The target is an archaeal SUF system NifU family Fe-S cluster assembly protein.

Target sequence: MSEQDQLTEEQEIYKENIIDHYKNPHNKCKLKNSTHTEKGINPMCGDHIVIYLHVTNDTITDVSFEGDGCAISQASISLLTDAIKGKKVTDALKLTESDIYELLGIPISHTRRKCALLSLTTLKKALE

Starting nanobody, numbered sequentially along the chain: EVQLVESGGGLVQAGGSLRLSCVASGIPINRYAPAWYRQPPGNERDWVATIANRLILYADSVKGRFTVSRDNAKNTLYLQMNSLEPEDTATYYCWDQYGRIWGQGTLVTVSS

Computed backbone of the complex, before any changes:
């Protein structure tokens, strides 16, 4: 459970990375020549994303996204797209909810779980 | 200017260990999500490991044998390679997914 009254020094770094990814997202653009495209929506918060992938020989050779939403949902997809670029589809499909929490690096409250995980659920749908 | 410089490669016998280093310049280590790749002779680059915030991922072929870590004070990433086998022979590259920058590589040769 997230308790933000006293972040560790390392968690402060991860929080700053989240803010940076929210304000200056990586890979936020439409991907020309995508091979896979998937839309994800969190209707409770109004978060929405579109993931674009270019997959060649079981390798994710390029990835991008578009969307809007809360800081956690947008930073999550920005960080995730960095983490999966150049990876095998089979490796990306093995990612878990716990991996997304580790990617964000700070405690995620129960009410923020759907925001945090929109990226992963959308990615897995895109690769199915 | 952003640079990544790998070091620590060399010749080692099967079963041995090596520790690779990747020194980053021009960008703090805490803002980049680096990966290790390797290119066996005559083959394409293969992904080895990634560290991004707290997330650490390994290719199946190296799980349990290789460990990636970082040292913020030295702005350096490490790859500890244990139980090396001849199939691990490759030039190892550090790659920054944020900046899309490769290092020059360091050669690891594992003899039987």
């Amino acid at each position: 459970m997230s308790e933000q009254d006293q972040l560790t020094e390392e968690q402060e770094i991860y929080k700053e990375n989240i803010i940076d990814h929210y304000k200056n997202p990586h890979n936020k653009c439409k991907l020309k020549n995508s091979t896979h495209t998937e839309k994800g929506i969190n209707p409770m918060c109004g978060d929405h994303i579109v993931i674009y992938l270019h997959v060649t020989n079981d390798t994710i050779t390029d990835v991008s996204f578009e969307g809007d939403g809360c800081a956690i949902s947008q930073a999550s997809i920005s960080l995730l797209t960095d983490a999966i670029k150049g990876k095998k589809v089979t490796d990306a499909l093995k990612l878990t909810e716990s991996d997304i929490y580790e990617l964000l690096g700070i405690p995620i409250s129960h009410t923020r779980r759907k925001c945090a995980l929109l990226s992963l659920t959308t990615l897995k749908k895109a690769l199915e | 200017e952003v640079q990544l410089v790998e070091s620590g490669g060399g010749l080692v016998q099967a079963g041995g260990s090596l520790r690779l280093s990747c020194v980053a310049s021009g960008i703090p280590i805490n803002r980049y999500a680096p990966a290790w790749y390797r290119q066996p002779p005559g083959n394409e680059r293969d992904w080895v490991a990634t560290i991004a915030n707290r997330l650490i991922l390994y290719a199946d072929s190296v799980k349990g044998r290789f460990t990636v870590s970082r040292d913020n004070a030295k702005n350096t990433l490490y790859l500890q390679m244990n139980s090396l086998e001849p199939e691990d022979t490759a030039t190892y590259y550090c790659w920054d997914q944020y900046g899309r920058i490769w290092g020059q590589g360091t050669l690891v040769t594992v003899s039987s």

Every structure and binding outcome here was predicted, and none was measured.

Round 1 made the mutation N30->I in the binder's CDR1, and predicted affinity rose sharply. The asparagine had offered a backbone hydrogen bond to target N17. Isoleucine kept that bond and also rested against target I13, so the gain probably came from covering a hydrophobic spot on that helix. The variant became the running best.

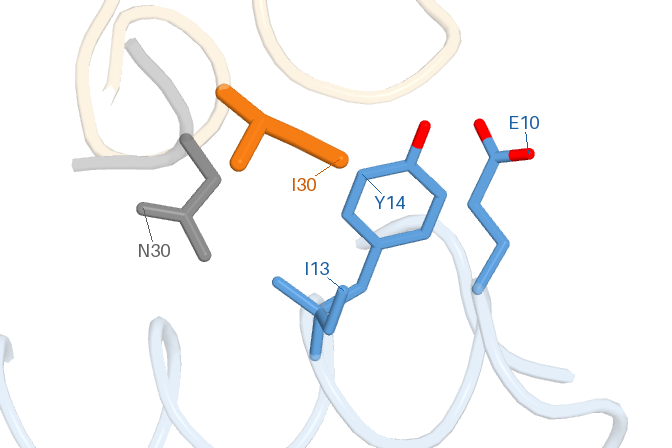
N30->I near target E10, I13 and Y14, with the old side chain gray, the new one orange and target residues blue. Only one of the repeated predictions is pictured each time, with dashes for its possible hydrogen bonds; the text follows the consensus of the predictions, so the two can differ.

In round 2, the binder bearing R54->Y in CDR2 was predicted to underperform the running best. Tyrosine kept arginine's contacts with target Y14, E102 and G105 and reached E10, but gave up the salt bridge to E102. Next door, binder L55 lost its backbone hydrogen bond to E102, suggesting that the bulky ring disturbed the loop's fit.

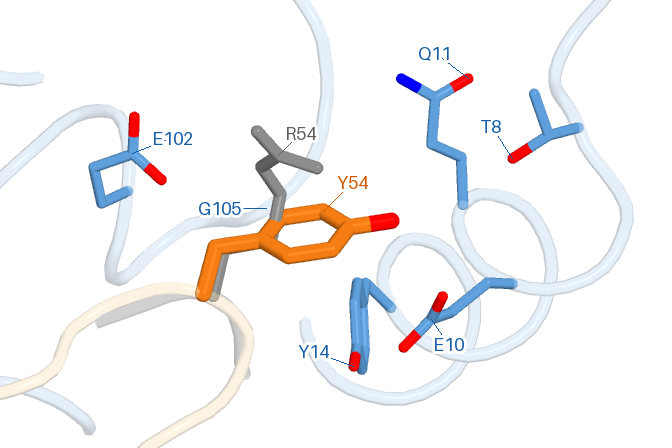
R54->Y near target E10, Y14, E102 and G105.

Round 3 tried N53->W in CDR2, and the running best was by far the better predicted binder of the two. Asparagine had touched target Y14 while hydrogen bonding to N17 and the backbone of L103. With tryptophan, the binder could not be placed reliably. A large ring likely cannot substitute for that compact polar link between helices.

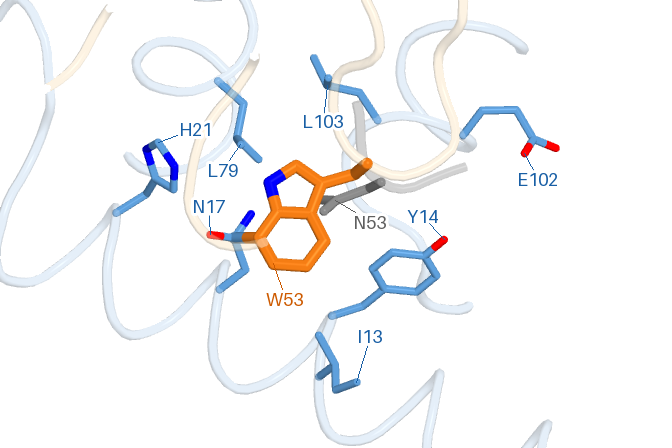
N53->W near target Y14, N17 and L103.

Round 4's CDR2 variant, L55->I, was predicted to bind far less strongly than the running best. Leucine had lain against target D99, E102 and L103, pairing its backbone with that of E102. The variant had no dependable binding geometry, perhaps because isoleucine branches closer to the backbone and crowds this pairing.

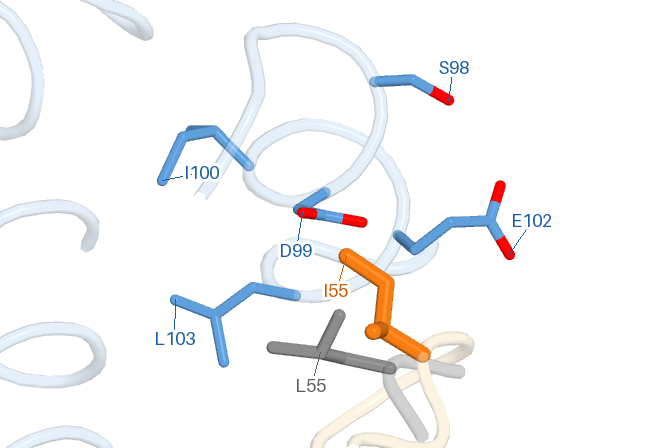
L55->I laid onto the earlier design's pose, near target D99, E102 and L103.

In round 5, R100->D in CDR3 enhanced predicted affinity. Arginine had held a positive charge close to target K85. Aspartate made no lasting contact, so relief from repulsion is the likely benefit. Binder W95 also settled against K85, while binder Q97 stopped resting against target D82. This mutation was carried forward.

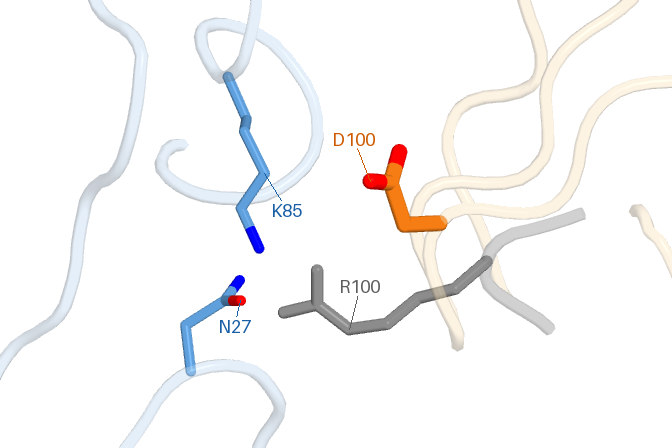
R100->D near target N27 and K85.

Round 6 combined P34->L in CDR1, A52->I in CDR2 and Q97->P in CDR3, and this binder far outperformed the running best in the predictions. Where alanine had only grazed target E102 and L103, isoleucine nestled against the hydrophobic L79 and L103. Position 97 traded a hydrogen bond to the backbone of target D82 for contact with K85 and a backbone hydrogen bond to it. Position 34 had no steady contact before or after.

Elsewhere, binder R31 exchanged a backbone hydrogen bond to target H21 for a salt bridge to E16, and binder Y98 gained contact with target H26. No single mutation can take the credit, and all three joined the running best.

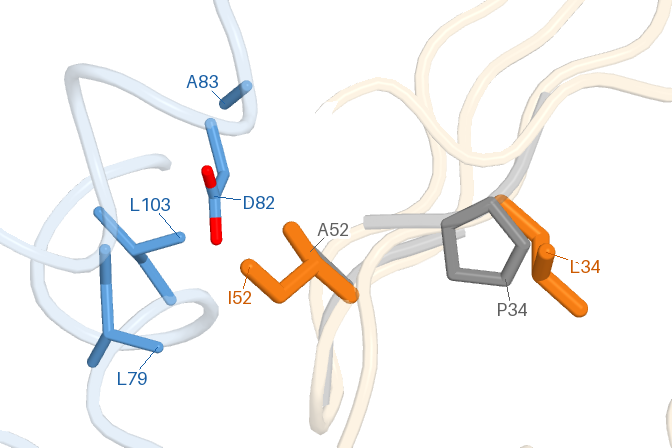
A52->I and P34->L, shown with target L79, D82, A83 and L103.

Round 7 tested A33->Y in CDR1, and the prediction favored the running best by a wide margin. Like alanine, tyrosine touched target D82, and it added a hydrogen bond to that residue's backbone. Despite some other new contacts, hydrogen bonds from binder Y37 to target G86 and from binder L55 to target E102 disappeared, and binder D60 came near the similarly charged target D91. The larger side chain may have shifted the whole interface.

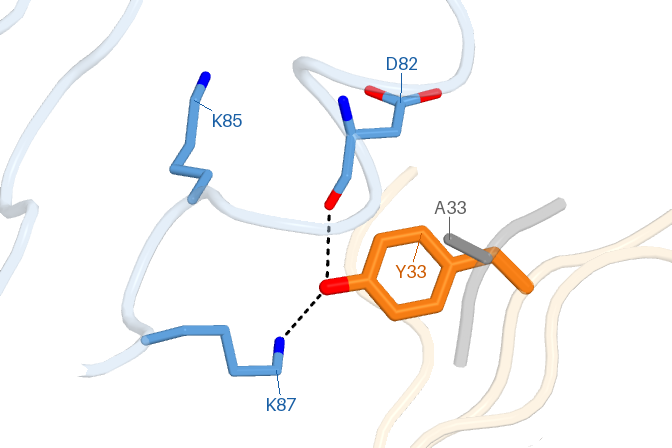
A33->Y near target D82, K85 and K87.

Round 8 brought I52->T, L55->H and P97->V, and modelled binding was far weaker than for the running best. The old CDR2 residues had covered target L79, D99, E102 and L103, and the proline had touched K85. The variant found no reliable placement. Losing leucine 55 is a plausible cause given round 4, but the mutations were not separated.

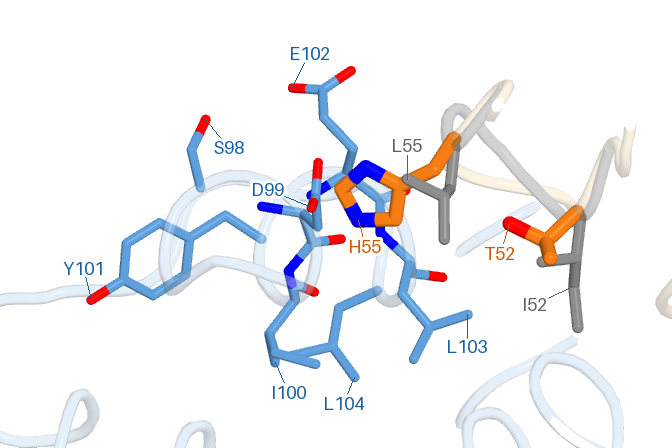
L55->H and I52->T laid onto the earlier design's pose, near target D99, E102 and L103.

In round 9, L57->M in CDR2 was neutral for predicted affinity. Methionine preserved leucine's contact with target L95 and also reached K87. Either hydrophobic side chain seemed adequate, and leucine stayed.

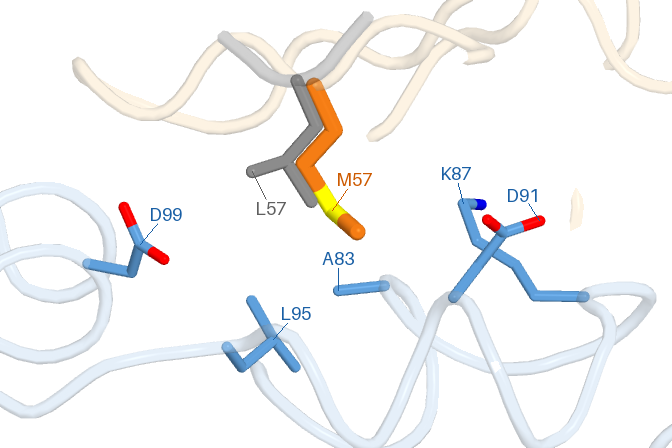
L57->M near target K87 and L95.

The binder bearing Y32->Q in CDR1, from round 10, was predicted to perform like the running best. Tyrosine had leaned on target H26, whereas glutamine found no steady partner, and binder W95 lost touch with target G86. Neither contact appeared essential, but the mutation was not kept.

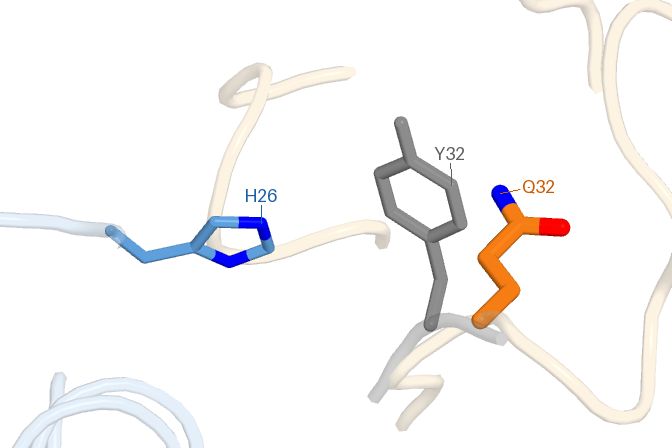
Y32->Q near target H26.

Round 11 changed all three CDRs with R31->K, R54->K and Y98->R, and the better predicted binder was the running best. Position 31 moved its salt bridge from target E16 to D20, and position 54 lost its bridge to E102. Arginine 98 kept contact with target H26 and added a hydrogen bond, while binder W95 let go of target G86. These contacts do not single out a culprit.

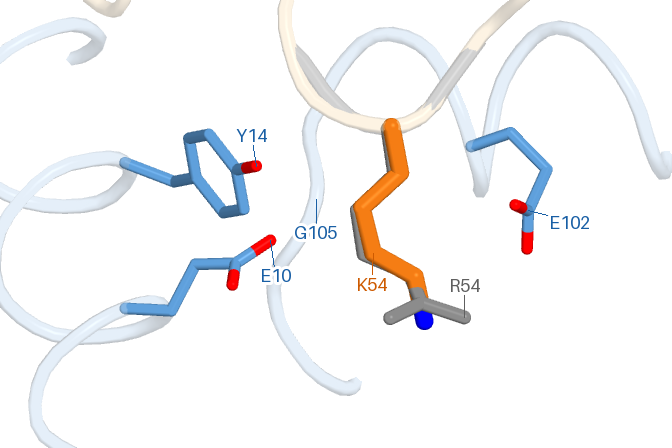
R54->K near target E10, Y14, E102 and G105.

Round 12's I52->V variant was expected to bind about as strongly as the running best. Valine touched target A83 and L103 instead of L79 and L103, so a smaller hydrophobic residue apparently served as well. Isoleucine remained.

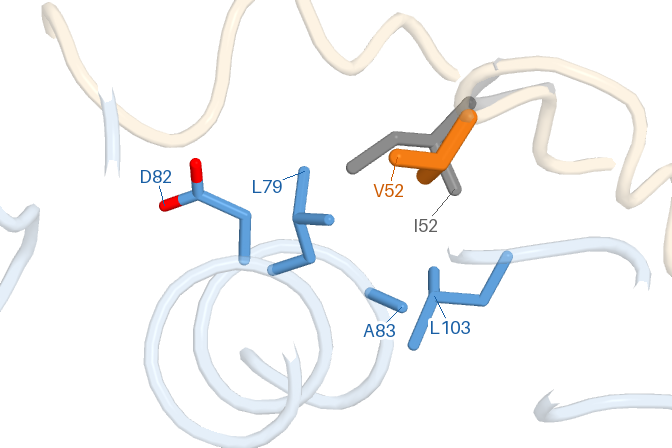
I52->V near target L79, A83 and L103.

Round 13 tried I52->N, an affinity-neutral change in the predictions. Asparagine still touched target L103 and replaced the hydrophobic contact with L79 by a hydrogen bond to its backbone. That bond may have compensated for placing a polar group there. The running best was unchanged.

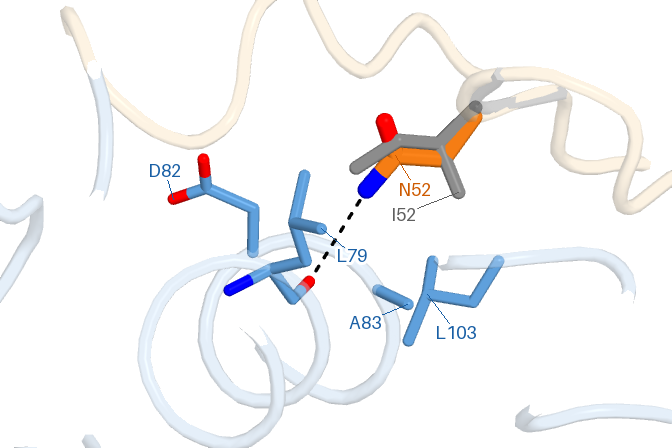
I52->N near target L79, A83 and L103.

In round 14, the binder bearing R54->G matched the running best in predicted binding and was not adopted. Glycine gave up arginine's side-chain contacts with target Y14, E102 and G105, including the salt bridge, but kept the backbone bond to E102. Binder N53 gained a backbone hydrogen bond to target Y14. The salt bridge therefore looked dispensable, which points to bulk as the problem in round 2.

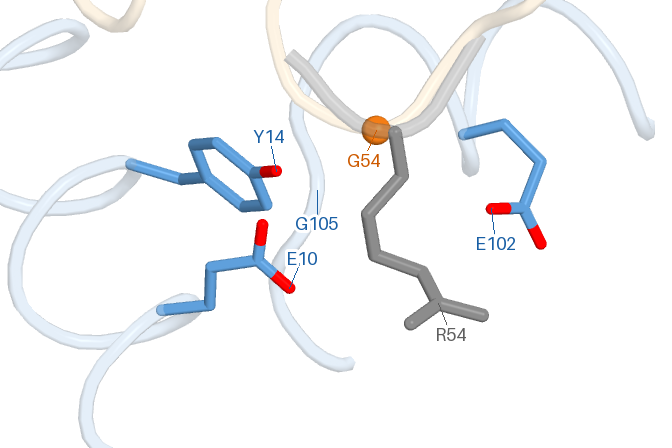
R54->G near target Y14, E102 and G105.

Round 15 compared Y98->K in CDR3 with the running best, and the running best came out ahead in computed binding. Both side chains touched target H26. Binder W95 lost contact with target G86, but that had been harmless in round 10, so the contacts leave the decline unexplained. Positive charge may be unwelcome here, which would also fit round 11.

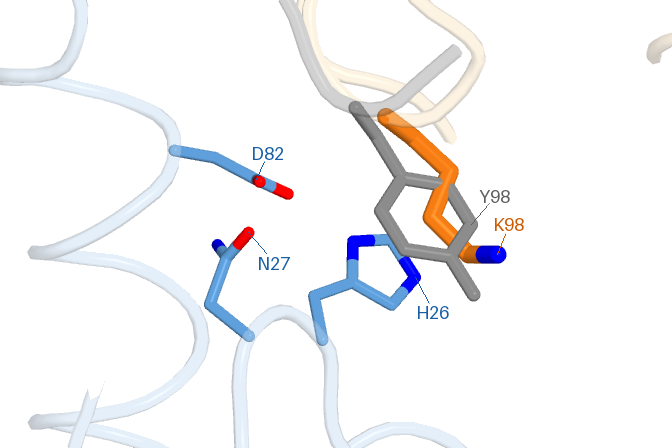
Y98->K near target H26, N27 and D82.

Round 16 combined L55->N, P97->K and Y98->F, and the variant was predicted to bind far less strongly than the running best. It sat differently on the target. Position 55 left target D99, E102 and L103 for I13 and E16. Position 97 moved from target K85 to E10, Y14 and E102, and position 98 from H26 to A83, L95, D99 and L103. Replacing leucine 55 may have released the original arrangement, though the other mutations could have contributed.

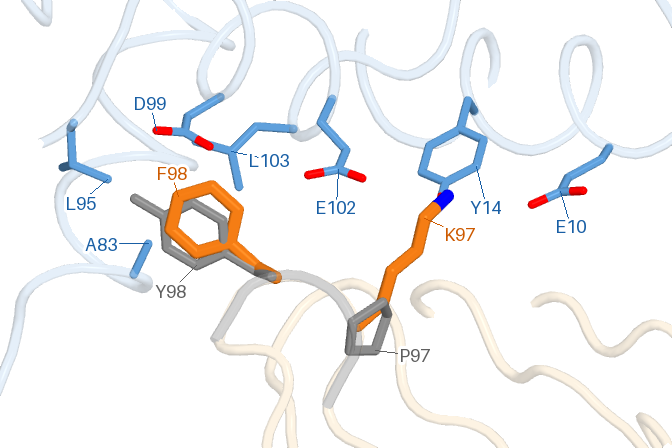
Y98->F and P97->K near target E10, Y14, L95 and L103, with the old binder laid onto the new pose.

The best design overall came from round 6. It carried N30->I, P34->L, A52->I, Q97->P and R100->D, and was predicted to bind far better than the starting nanobody, with a confidently modelled interface.

Final sequence: EVQLVESGGGLVQAGGSLRLSCVASGIPIIRYALAWYRQPPGNERDWVATIINRLILYADSVKGRFTVSRDNAKNTLYLQMNSLEPEDTATYYCWDPYGDIWGQGTLVTVSS

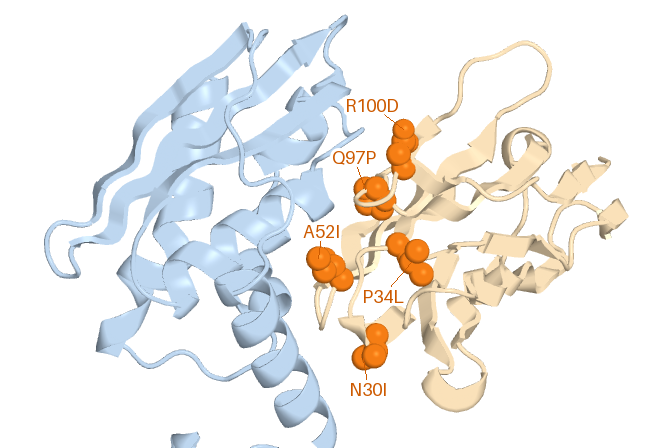
The final complex, with the target pale blue, the binder pale orange and side chains that differ from the start as orange spheres.

Against this target, the predictions favor a binder whose CDR2 fits closely along the helix bearing target E102 and L103. Binder N53 supplies compact hydrogen bonding and L55 supplies hydrophobic contact, and every variant that replaced either fared far worse. They also favor a hydrophobic residue at binder position 30, against target I13, and aspartate over arginine at position 100, near target K85. Binder L34, I52 and P97 helped as a set, although position 52 also accepted valine or asparagine.

There is room for glycine at binder position 54, methionine at 57 and glutamine at 32. The predictions argue against large aromatic rings at 33, 53 and 54, against lysine at 98, and against changes that disturb the backbone pairing with target E102.